Student: A lysine juts from a helix in the binding site of this target, a bacterial four-helix bundle protein. How does the starting nanobody meet it and its neighbours?

Target: MEKPFDLEERTFLFAKECRIYIQKLPKTISNIEDGKQLVRSSGSVGANYIEANEKLGEKDLSFRLKIARKEAKESKYWLRLLQELNPELK

Starting nanobody: EVQLVESGGGVVQPGGSLRLSCAASGFTFSDYEMYWYRQAAGIERELIASITSIGIAFYVDSVKGRFTISRDNSENTMYLQMNSLRAEDTGLYYCAKGDDPAKFVPFPGFDVDYWGQGTLVTVSS

Co-folded model of the target and the binder:
Amino acid sequence: MEKPFDLEERTFLFAKECRIYIQKLPKTISNIEDGKQLVRSSGSVGANYIEANEKLGEKDLSFRLKIARKEAKESKYWLRLLQELNPELK
Amino acid sequence: EVQLVESGGGVVQPGGSLRLSCAASGFTFSDYEMYWYRQAAGIERELIASITSIGIAFYVDSVKGRFTISRDNSENTMYLQMNSLRAEDTGLYYCAKGDDPAKFVPFPGFDVDYWGQGTLVTVSS
């Protein structure tokens, strides 16, 4: 039983939007370094969700979903930093 | 200031239907993903449905096929049509707004910014 609206597409779009946002940023030291962190963490959200979807076991599913949530929180931290330092950009 | 006002709760028998509304104000409603949560006695609030800014819905398995979330961006209102209600659907139903615009939400229910007051749904004979 598969799902037509799953979180794989949602998390992919999140990672894509983060990358589009990063492309708009001035190339300051902090924007470059924080942007790298955001690229890594935002991609990891979807990657861990894909791992969870492989149904490797109930414990592994829970573990992978917890990692995905942790990476999502980290991504929002980097986004907040970037938005605070670049308030004219969206 | 952000306000979310739920309405439409009540007492119904098993198998019955209710339609909940959430009137939103104080923010650009059309930019945000919106959520319905419910809370049964002694249990933490649980996400049951979400709807993106463009109307794409997500449901938890326990309500899928019975509940329909919708939104009217011109009226700043979100809805939850609840059909085939069961005793376990009893609880407080909360409208919720995400913290960031929908494009920066990694998955439904990630960050809730504001909550409504809740509207009570009681399913009993």
């Amino acid at each position: 039983m598969e799902k037509p609206f799953d979180l794989e597409e949602r998390t992919f779009l999140f990672a894509k939007e983060c990358r589009i946002y990063i492309q708009k940023l001035p190339k300051t030291i902090s924007n470059i370094e924080d942007g790298k962190q955001l690229v890594r963490s935002s991609g990891s959200v979807g990657a861990n969700y894909i791992e969870a979807n492989e149904k490797l076991g109930e414990k592994d599913l829970s573990f992978r979903l917890k990692i995905a949530r942790k990476e999502a929180k980290e991504s929002k931290y980097w986004l907040r930093l970037l938005q605070e330092l670049n308030p004219e950009l969206k | 200031e952000v306000q979310l006002v739920e309405s439409g709760g009540g007492v119904v028998q098993p198998g019955g239907s209710l339609r909940l509304s959430c009137a939103a104000s104080g923010f650009t409603f059309s930019d945000y993903e919106m959520y319905w949560y419910r809370q049964a006695a002694g249990i933490e609030r649980e996400l049951i449905a979400s709807i993106t800014s463009i109307g794409i819905a997500f449901y938890v398995d326990s309500v899928k096929g019975r509940f329909t979330i919708s939104r009217d961006n011109s009226e700043n209102t979100m809805y939850l049509q609840m059909n085939s209600l069961r005793a376990e659907d009893t609880g407080l139903y909360y409208c919720a707004k995400g913290d960031d615009p929908a494009k920066f939400v990694p998955f439904p229910g990630f960050d809730v910014d504001y909550w409504g007051q809740g509207t009570l749904v009681t399913v009993s004979s």

Tutor: Every structure and binding effect here is computed, not measured. Numbering sequentially along each chain, that lysine is the target's Lys76, and it forms a salt bridge with Asp100 in the binder's CDR3 loop. The same loop lays Phe104, Pro106, Phe107, Pro108 and Phe110 against the target. Each variant is compared with its parent, the best design so far, and its mutations carry forward only if it wins.

Student: I need a binder at least as good as the parent. Does Pro108Asp + Phe110Glu clear that bar?

Tutor: No, it is predicted to fall far short. In the parent, Pro108 rests on the target's Leu7 and Arg10, and Phe110 on its Ala72, Lys73 and Lys76. The variant has no reliable pose. Acids might seem suited to those basic neighbours, but lysine and arginine also have hydrocarbon stems, which rings probably cover better.

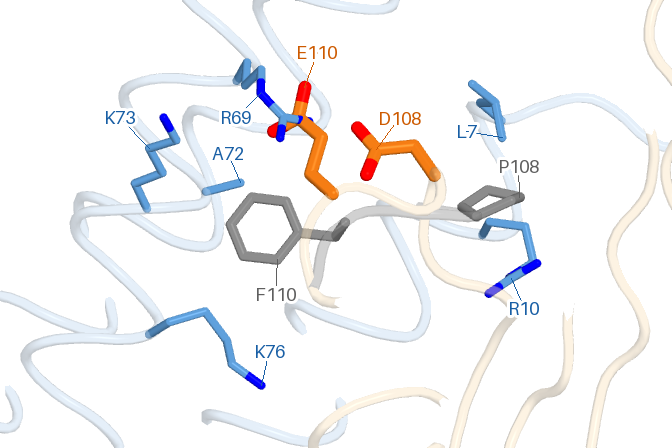
Pro108Asp + Phe110Glu on the parent's pose, with old side chains gray, new ones orange, and target residues including Leu7, Arg10 and Lys76 blue. The close-ups each come from a single predicted structure, whose polar contacts are dashed; the text follows the consensus of the predictions, so the two can differ.

Student: Would Phe107Gln be preferred over the parent for engaging the target?

Tutor: No, the parent is predicted to bind far better. Phe107 lies against the target's Val45, Arg69 and Ala72, and with glutamine no convincing complex emerges. This single mutation suggests that a polar amide cannot replace the broad hydrophobic ring.

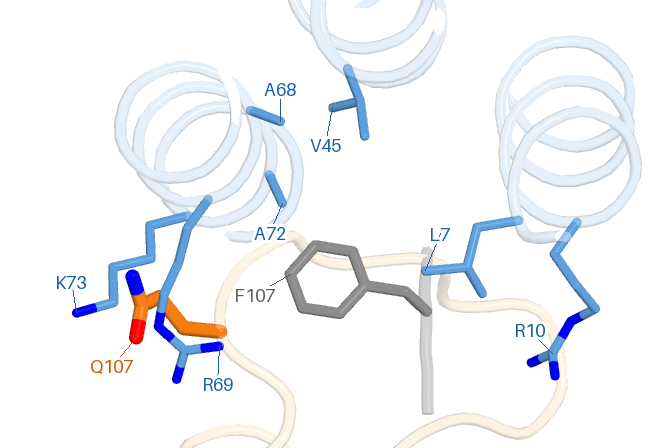
Phe107Gln on the parent's pose, near target Val45, Arg69 and Ala72.

Student: Were the binder to carry Pro108Leu + Phe110Asp, how would it fare?

Tutor: Likely far worse than the parent, and its placement becomes uncertain. Leucine keeps position 108 hydrophobic but lacks proline's backbone constraint, while aspartate removes the ring beside the target's Ala72. Either could be responsible.

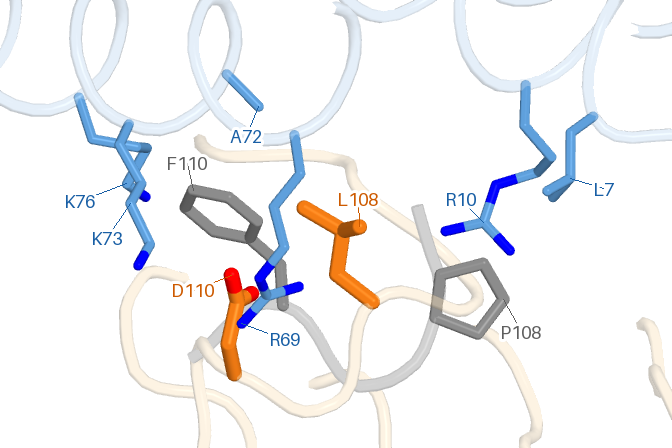
Pro108Leu + Phe110Asp on the parent's pose, near target Leu7, Ala72 and Lys76.

Student: How does Asp99Glu change binding?

Tutor: It boosts predicted binding, making this the new parent. Asp99 in CDR3 has no steady partner, whereas Glu99 forms a salt bridge with the target's Lys76, plausibly because its extra methylene adds reach. The binder's Asp111 also gains a bridge to that lysine, while Asp100 stops packing against it.

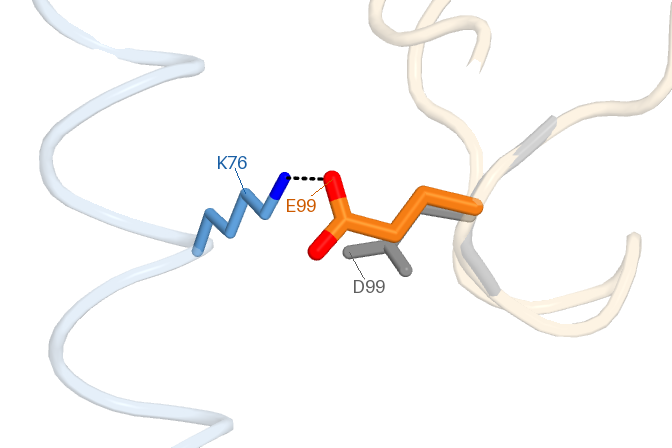
Asp99Glu beside target Lys76.

Student: Does Lys103Pro + Phe107Gly hurt or help?

Tutor: It hurts badly in the prediction, leaving no dependable pose. The parent's Lys103 leans on the target's Glu17 and hydrogen-bonds to its Lys90 backbone, while Phe107 here meets target Tyr49, Arg69 and Ala72. Both side chains go, and proline and glycine may also reshape the loop.

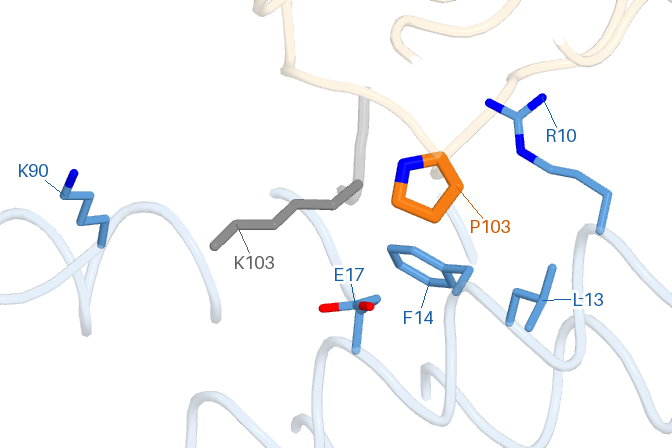
Lys103Pro on the parent's pose, near target Glu17 and Lys90.

Student: What does Asp100Gly + Asp111Thr do to recognition of the target?

Tutor: Predicted recognition improves, so both mutations carry forward. Asp100 only grazes the target's Lys76, and Gly100 makes no steady contact. Asp111 packs and forms a salt bridge there, whereas Thr111 just brushes it. Those losses don't explain the gain, though thinning a crowded cluster of acids might help.

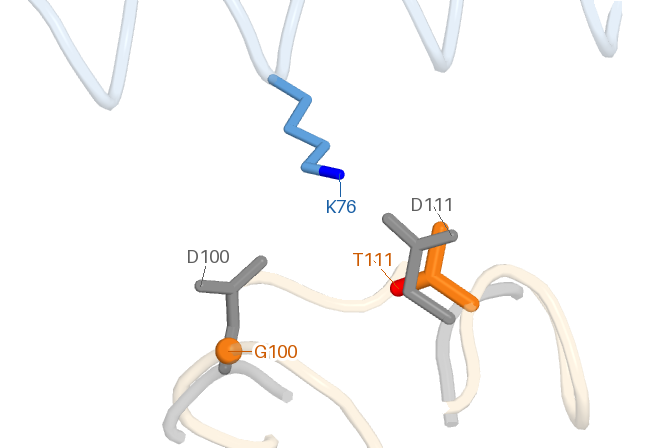
Asp100Gly + Asp111Thr around target Lys76.

Student: Is Glu99Asp + Pro106Leu at least as good as this parent?

Tutor: No, it is computed to be far worse, with no trustworthy pose. It shortens the acid that reaches the target's Lys76 and replaces a proline seated on target Phe14 and Ala72. Leucine may fit that seat poorly, but its effect isn't isolated.

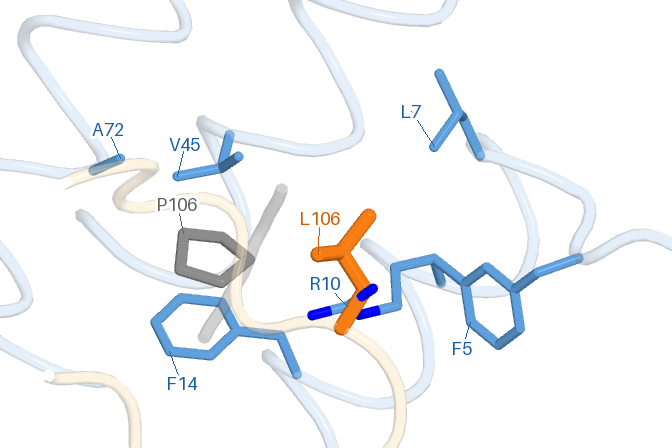
Pro106Leu on the parent's pose, near target Phe14 and Ala72.

Student: Would Ile56Trp + Phe110Trp be preferred over the parent?

Tutor: No, the parent is expected to bind much better. In CDR2, Ile56 touches the target's Phe5, while Trp56 meets its Lys3 instead, and binder Tyr59 picks up target Glu2. Trp110 keeps the target's Ala72 and Lys73 but trades Lys76 for Arg69. The bigger rings find contacts, apparently less useful ones.

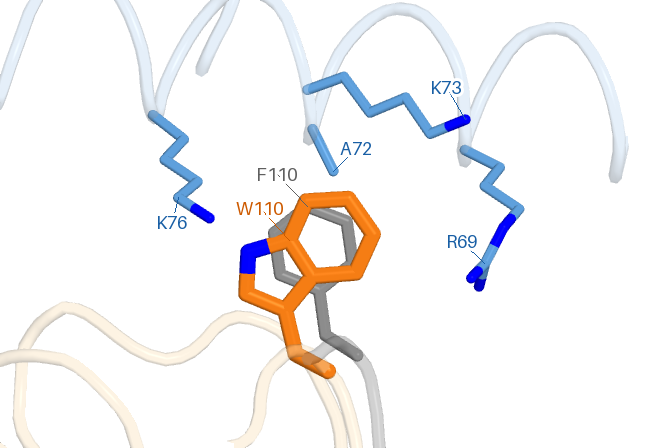
Phe110Trp among target Arg69, Ala72, Lys73 and Lys76.

Student: How would the binder fare with Pro106Trp + Thr111Tyr?

Tutor: Likely much worse, and it cannot be placed with confidence. Compact Pro106 fits against the target's Phe14 and Ala72, and Thr111 scarcely reaches its Lys76. A large aromatic at either position may crowd the loop off the surface.

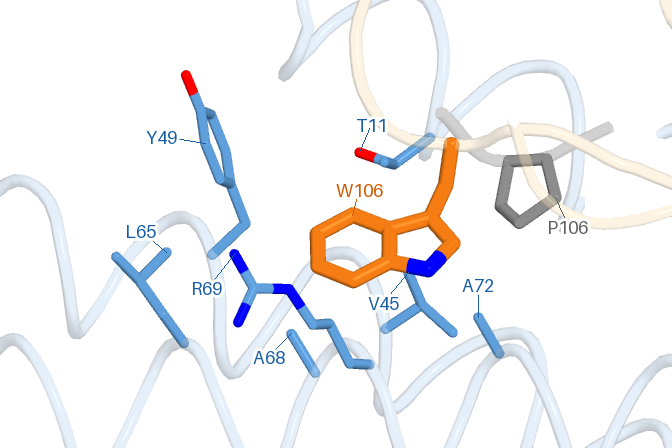
Pro106Trp with target Val45, Tyr49, Arg69 and Ala72.

Student: Briefly, how does Ala102Trp + Phe104Val change binding?

Tutor: It sharply erodes predicted binding, and the pose shifts. Phe104 nestles among the target's Glu17, Cys18, Tyr21 and Leu79, but Val104 sits on its Leu13 and Phe14. Position 102 goes from skimming target Arg10 to pressing on Phe14, Lys76 and Leu79. Binder Pro108 gains contact with Arg10, and Lys103 loses its hydrogen bond. The new packing seems a poor substitute for the old.

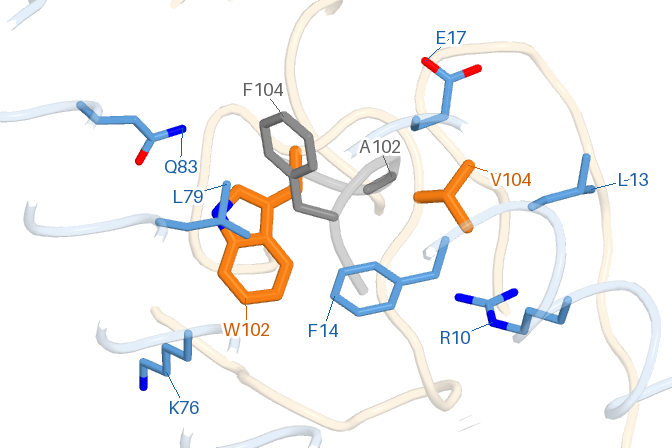
Ala102Trp + Phe104Val with target Leu13, Phe14, Lys76 and Leu79.

Student: Does Phe107Ser + Phe110Asn help or hurt?

Tutor: It is predicted to hurt greatly, and no clear binding mode remains. Both phenylalanines touch the target's Ala72, whose tiny side chain leaves room for rings to lie close to the helix. Small polar residues probably leave that patch uncovered.

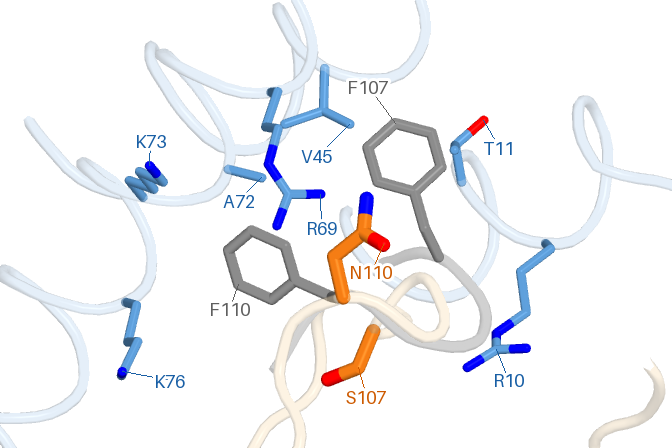
Phe107Ser + Phe110Asn on the parent's pose, near target Arg69, Ala72 and Lys73.

Student: Help me understand the effect of Glu99Asp + Phe107Pro on recognition.

Tutor: Modelled recognition suffers severely, and the pose is unreliable. The parent's Glu99 pairs with target Lys76, and Phe107 covers target Arg69 and Ala72. Each position has already fared worse with a smaller residue, so both mutations may contribute.

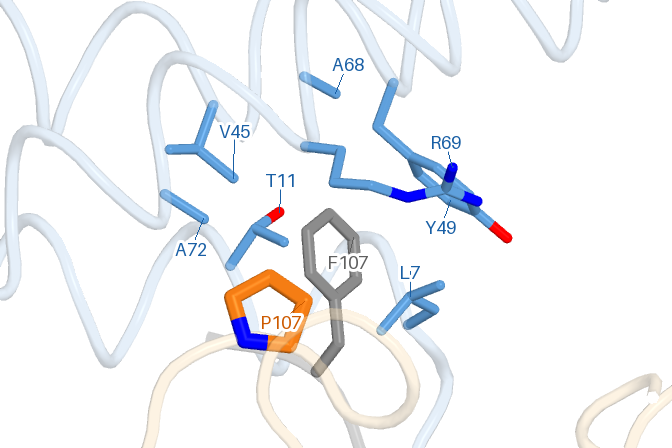
Phe107Pro with target Val45, Arg69 and Ala72.

Student: Does Glu33Lys + Phe58Arg clear the bar set by the parent?

Tutor: No, it is predicted to miss widely, without a settled pose. Glu33 in CDR1 forms a salt bridge with the target's Arg10, and Phe58 in CDR2 touches its Leu7. Lysine could repel that arginine, while Arg58 would put charge into a hydrophobic contact. Their effects can't be separated.

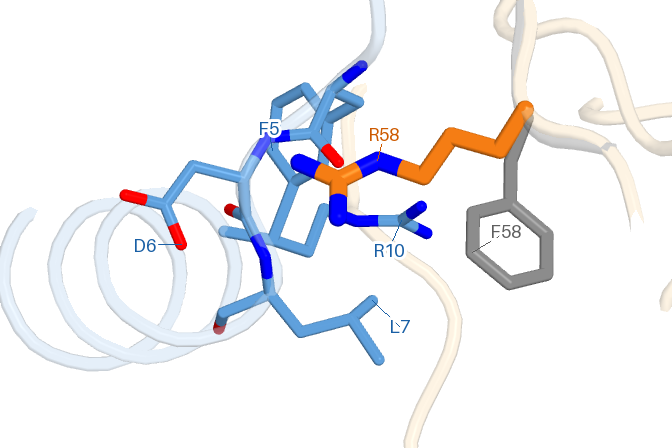
Phe58Arg on the parent's pose, near target Phe5, Leu7 and Arg10.

Student: Would Gly100Asp + Pro101Leu be preferred for engaging the target?

Tutor: Yes, it is predicted to bind better and becomes the parent. Neither old residue has a steady contact. Asp100 now packs against the target's Lys76 and forms a salt bridge, while Leu101 lightly touches its Gln83 and Lys90. An earlier winner removes this same aspartate, so its value may depend on context, such as losing the acid at 111 or the proline at 101.

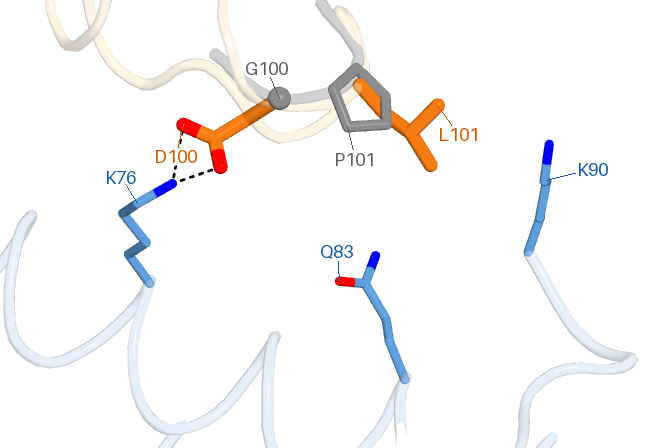
Gly100Asp + Pro101Leu with target Lys76, Gln83 and Lys90.

Student: Were the binder to carry Glu99Asp + Phe107Met, how would it compare?

Tutor: Likely far worse, with no credible pose. Methionine is hydrophobic but lacks the flat face that Phe107 offers the target's Arg69 and Ala72. The acid paired with target Lys76 is shortened too, so methionine can't take all the blame on this evidence.

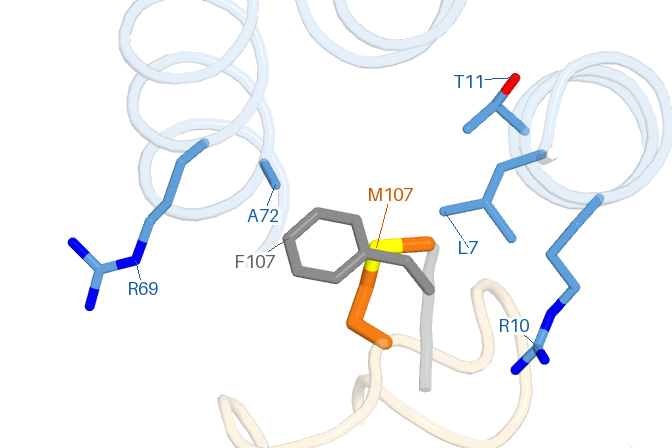
Phe107Met on the parent's pose, near target Arg69 and Ala72.

Student: What does Phe104Tyr do to binding?

Tutor: It erodes predicted binding drastically. Phe104 fits among the target's Glu17, Cys18, Tyr21 and Leu79, and one added hydroxyl leaves the binder without a well-defined position. Presumably that pocket lacks room or a hydrogen-bond partner for it.

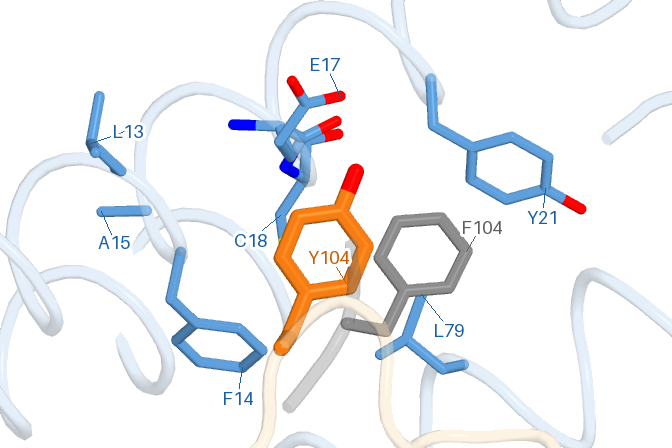
Phe104Tyr on the parent's pose, among target Glu17, Cys18, Tyr21 and Leu79.

Student: Does Thr111Trp hurt or help?

Tutor: It hurts considerably in the prediction. Thr111 rests on the target's Lys76 in this parent, and tryptophan adds target Phe14 and Leu79, but the pose moves. Binder Leu101 gains packing on Lys76 and a backbone hydrogen bond to target Gln83, and binder Ala102 meets Phe14. Meanwhile Asp100 loses its hold on Lys76, and Phe104 leaves target Cys18. Those losses appear to outweigh the additions.

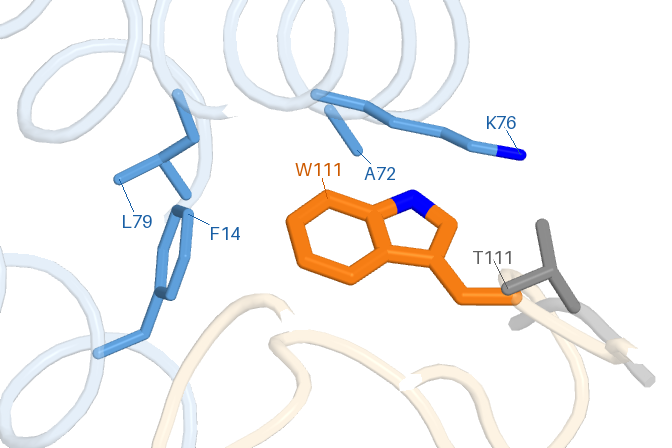
Thr111Trp with target Phe14, Lys76 and Leu79.

Student: Which design is best overall?

Tutor: The one carrying Asp99Glu + Pro101Leu + Asp111Thr relative to the start. It is predicted to bind far better than the starting nanobody, with a confidently modelled interface.

Its sequence: EVQLVESGGGVVQPGGSLRLSCAASGFTFSDYEMYWYRQAAGIERELIASITSIGIAFYVDSVKGRFTISRDNSENTMYLQMNSLRAEDTGLYYCAKGEDLAKFVPFPGFTVDYWGQGTLVTVSS

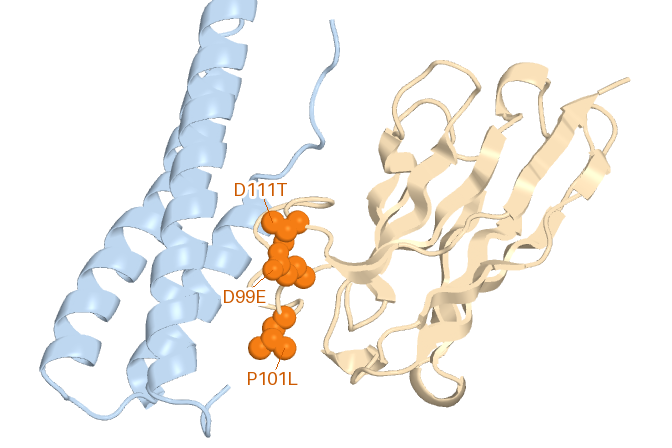
The whole final complex, with the target pale blue, the binder pale orange, and the side chains changed by Asp99Glu + Pro101Leu + Asp111Thr as orange spheres.

Student: So what does this target want from a binder?

Tutor: The predictions favor a CDR3 that presents closely fitted rings: Phe104 against the target's Cys18, Tyr21 and Leu79, and Phe107 and Phe110 around its Ala72. Compact prolines at 106 and 108 cover target Phe14 and Leu7. The evidence is cleanest for 104 and 107, where single mutations are costly.

Around that core, they favor acids that reach the target's basic residues: Glu99 and, in this setting, Asp100 for Lys76, and Glu33 for Arg10. A modest threonine suits position 111. They disfavor shortening Glu99, putting polar groups in place of the phenylalanines, adding even a hydroxyl at 104, and introducing bulky residues that gain contacts by displacing existing ones.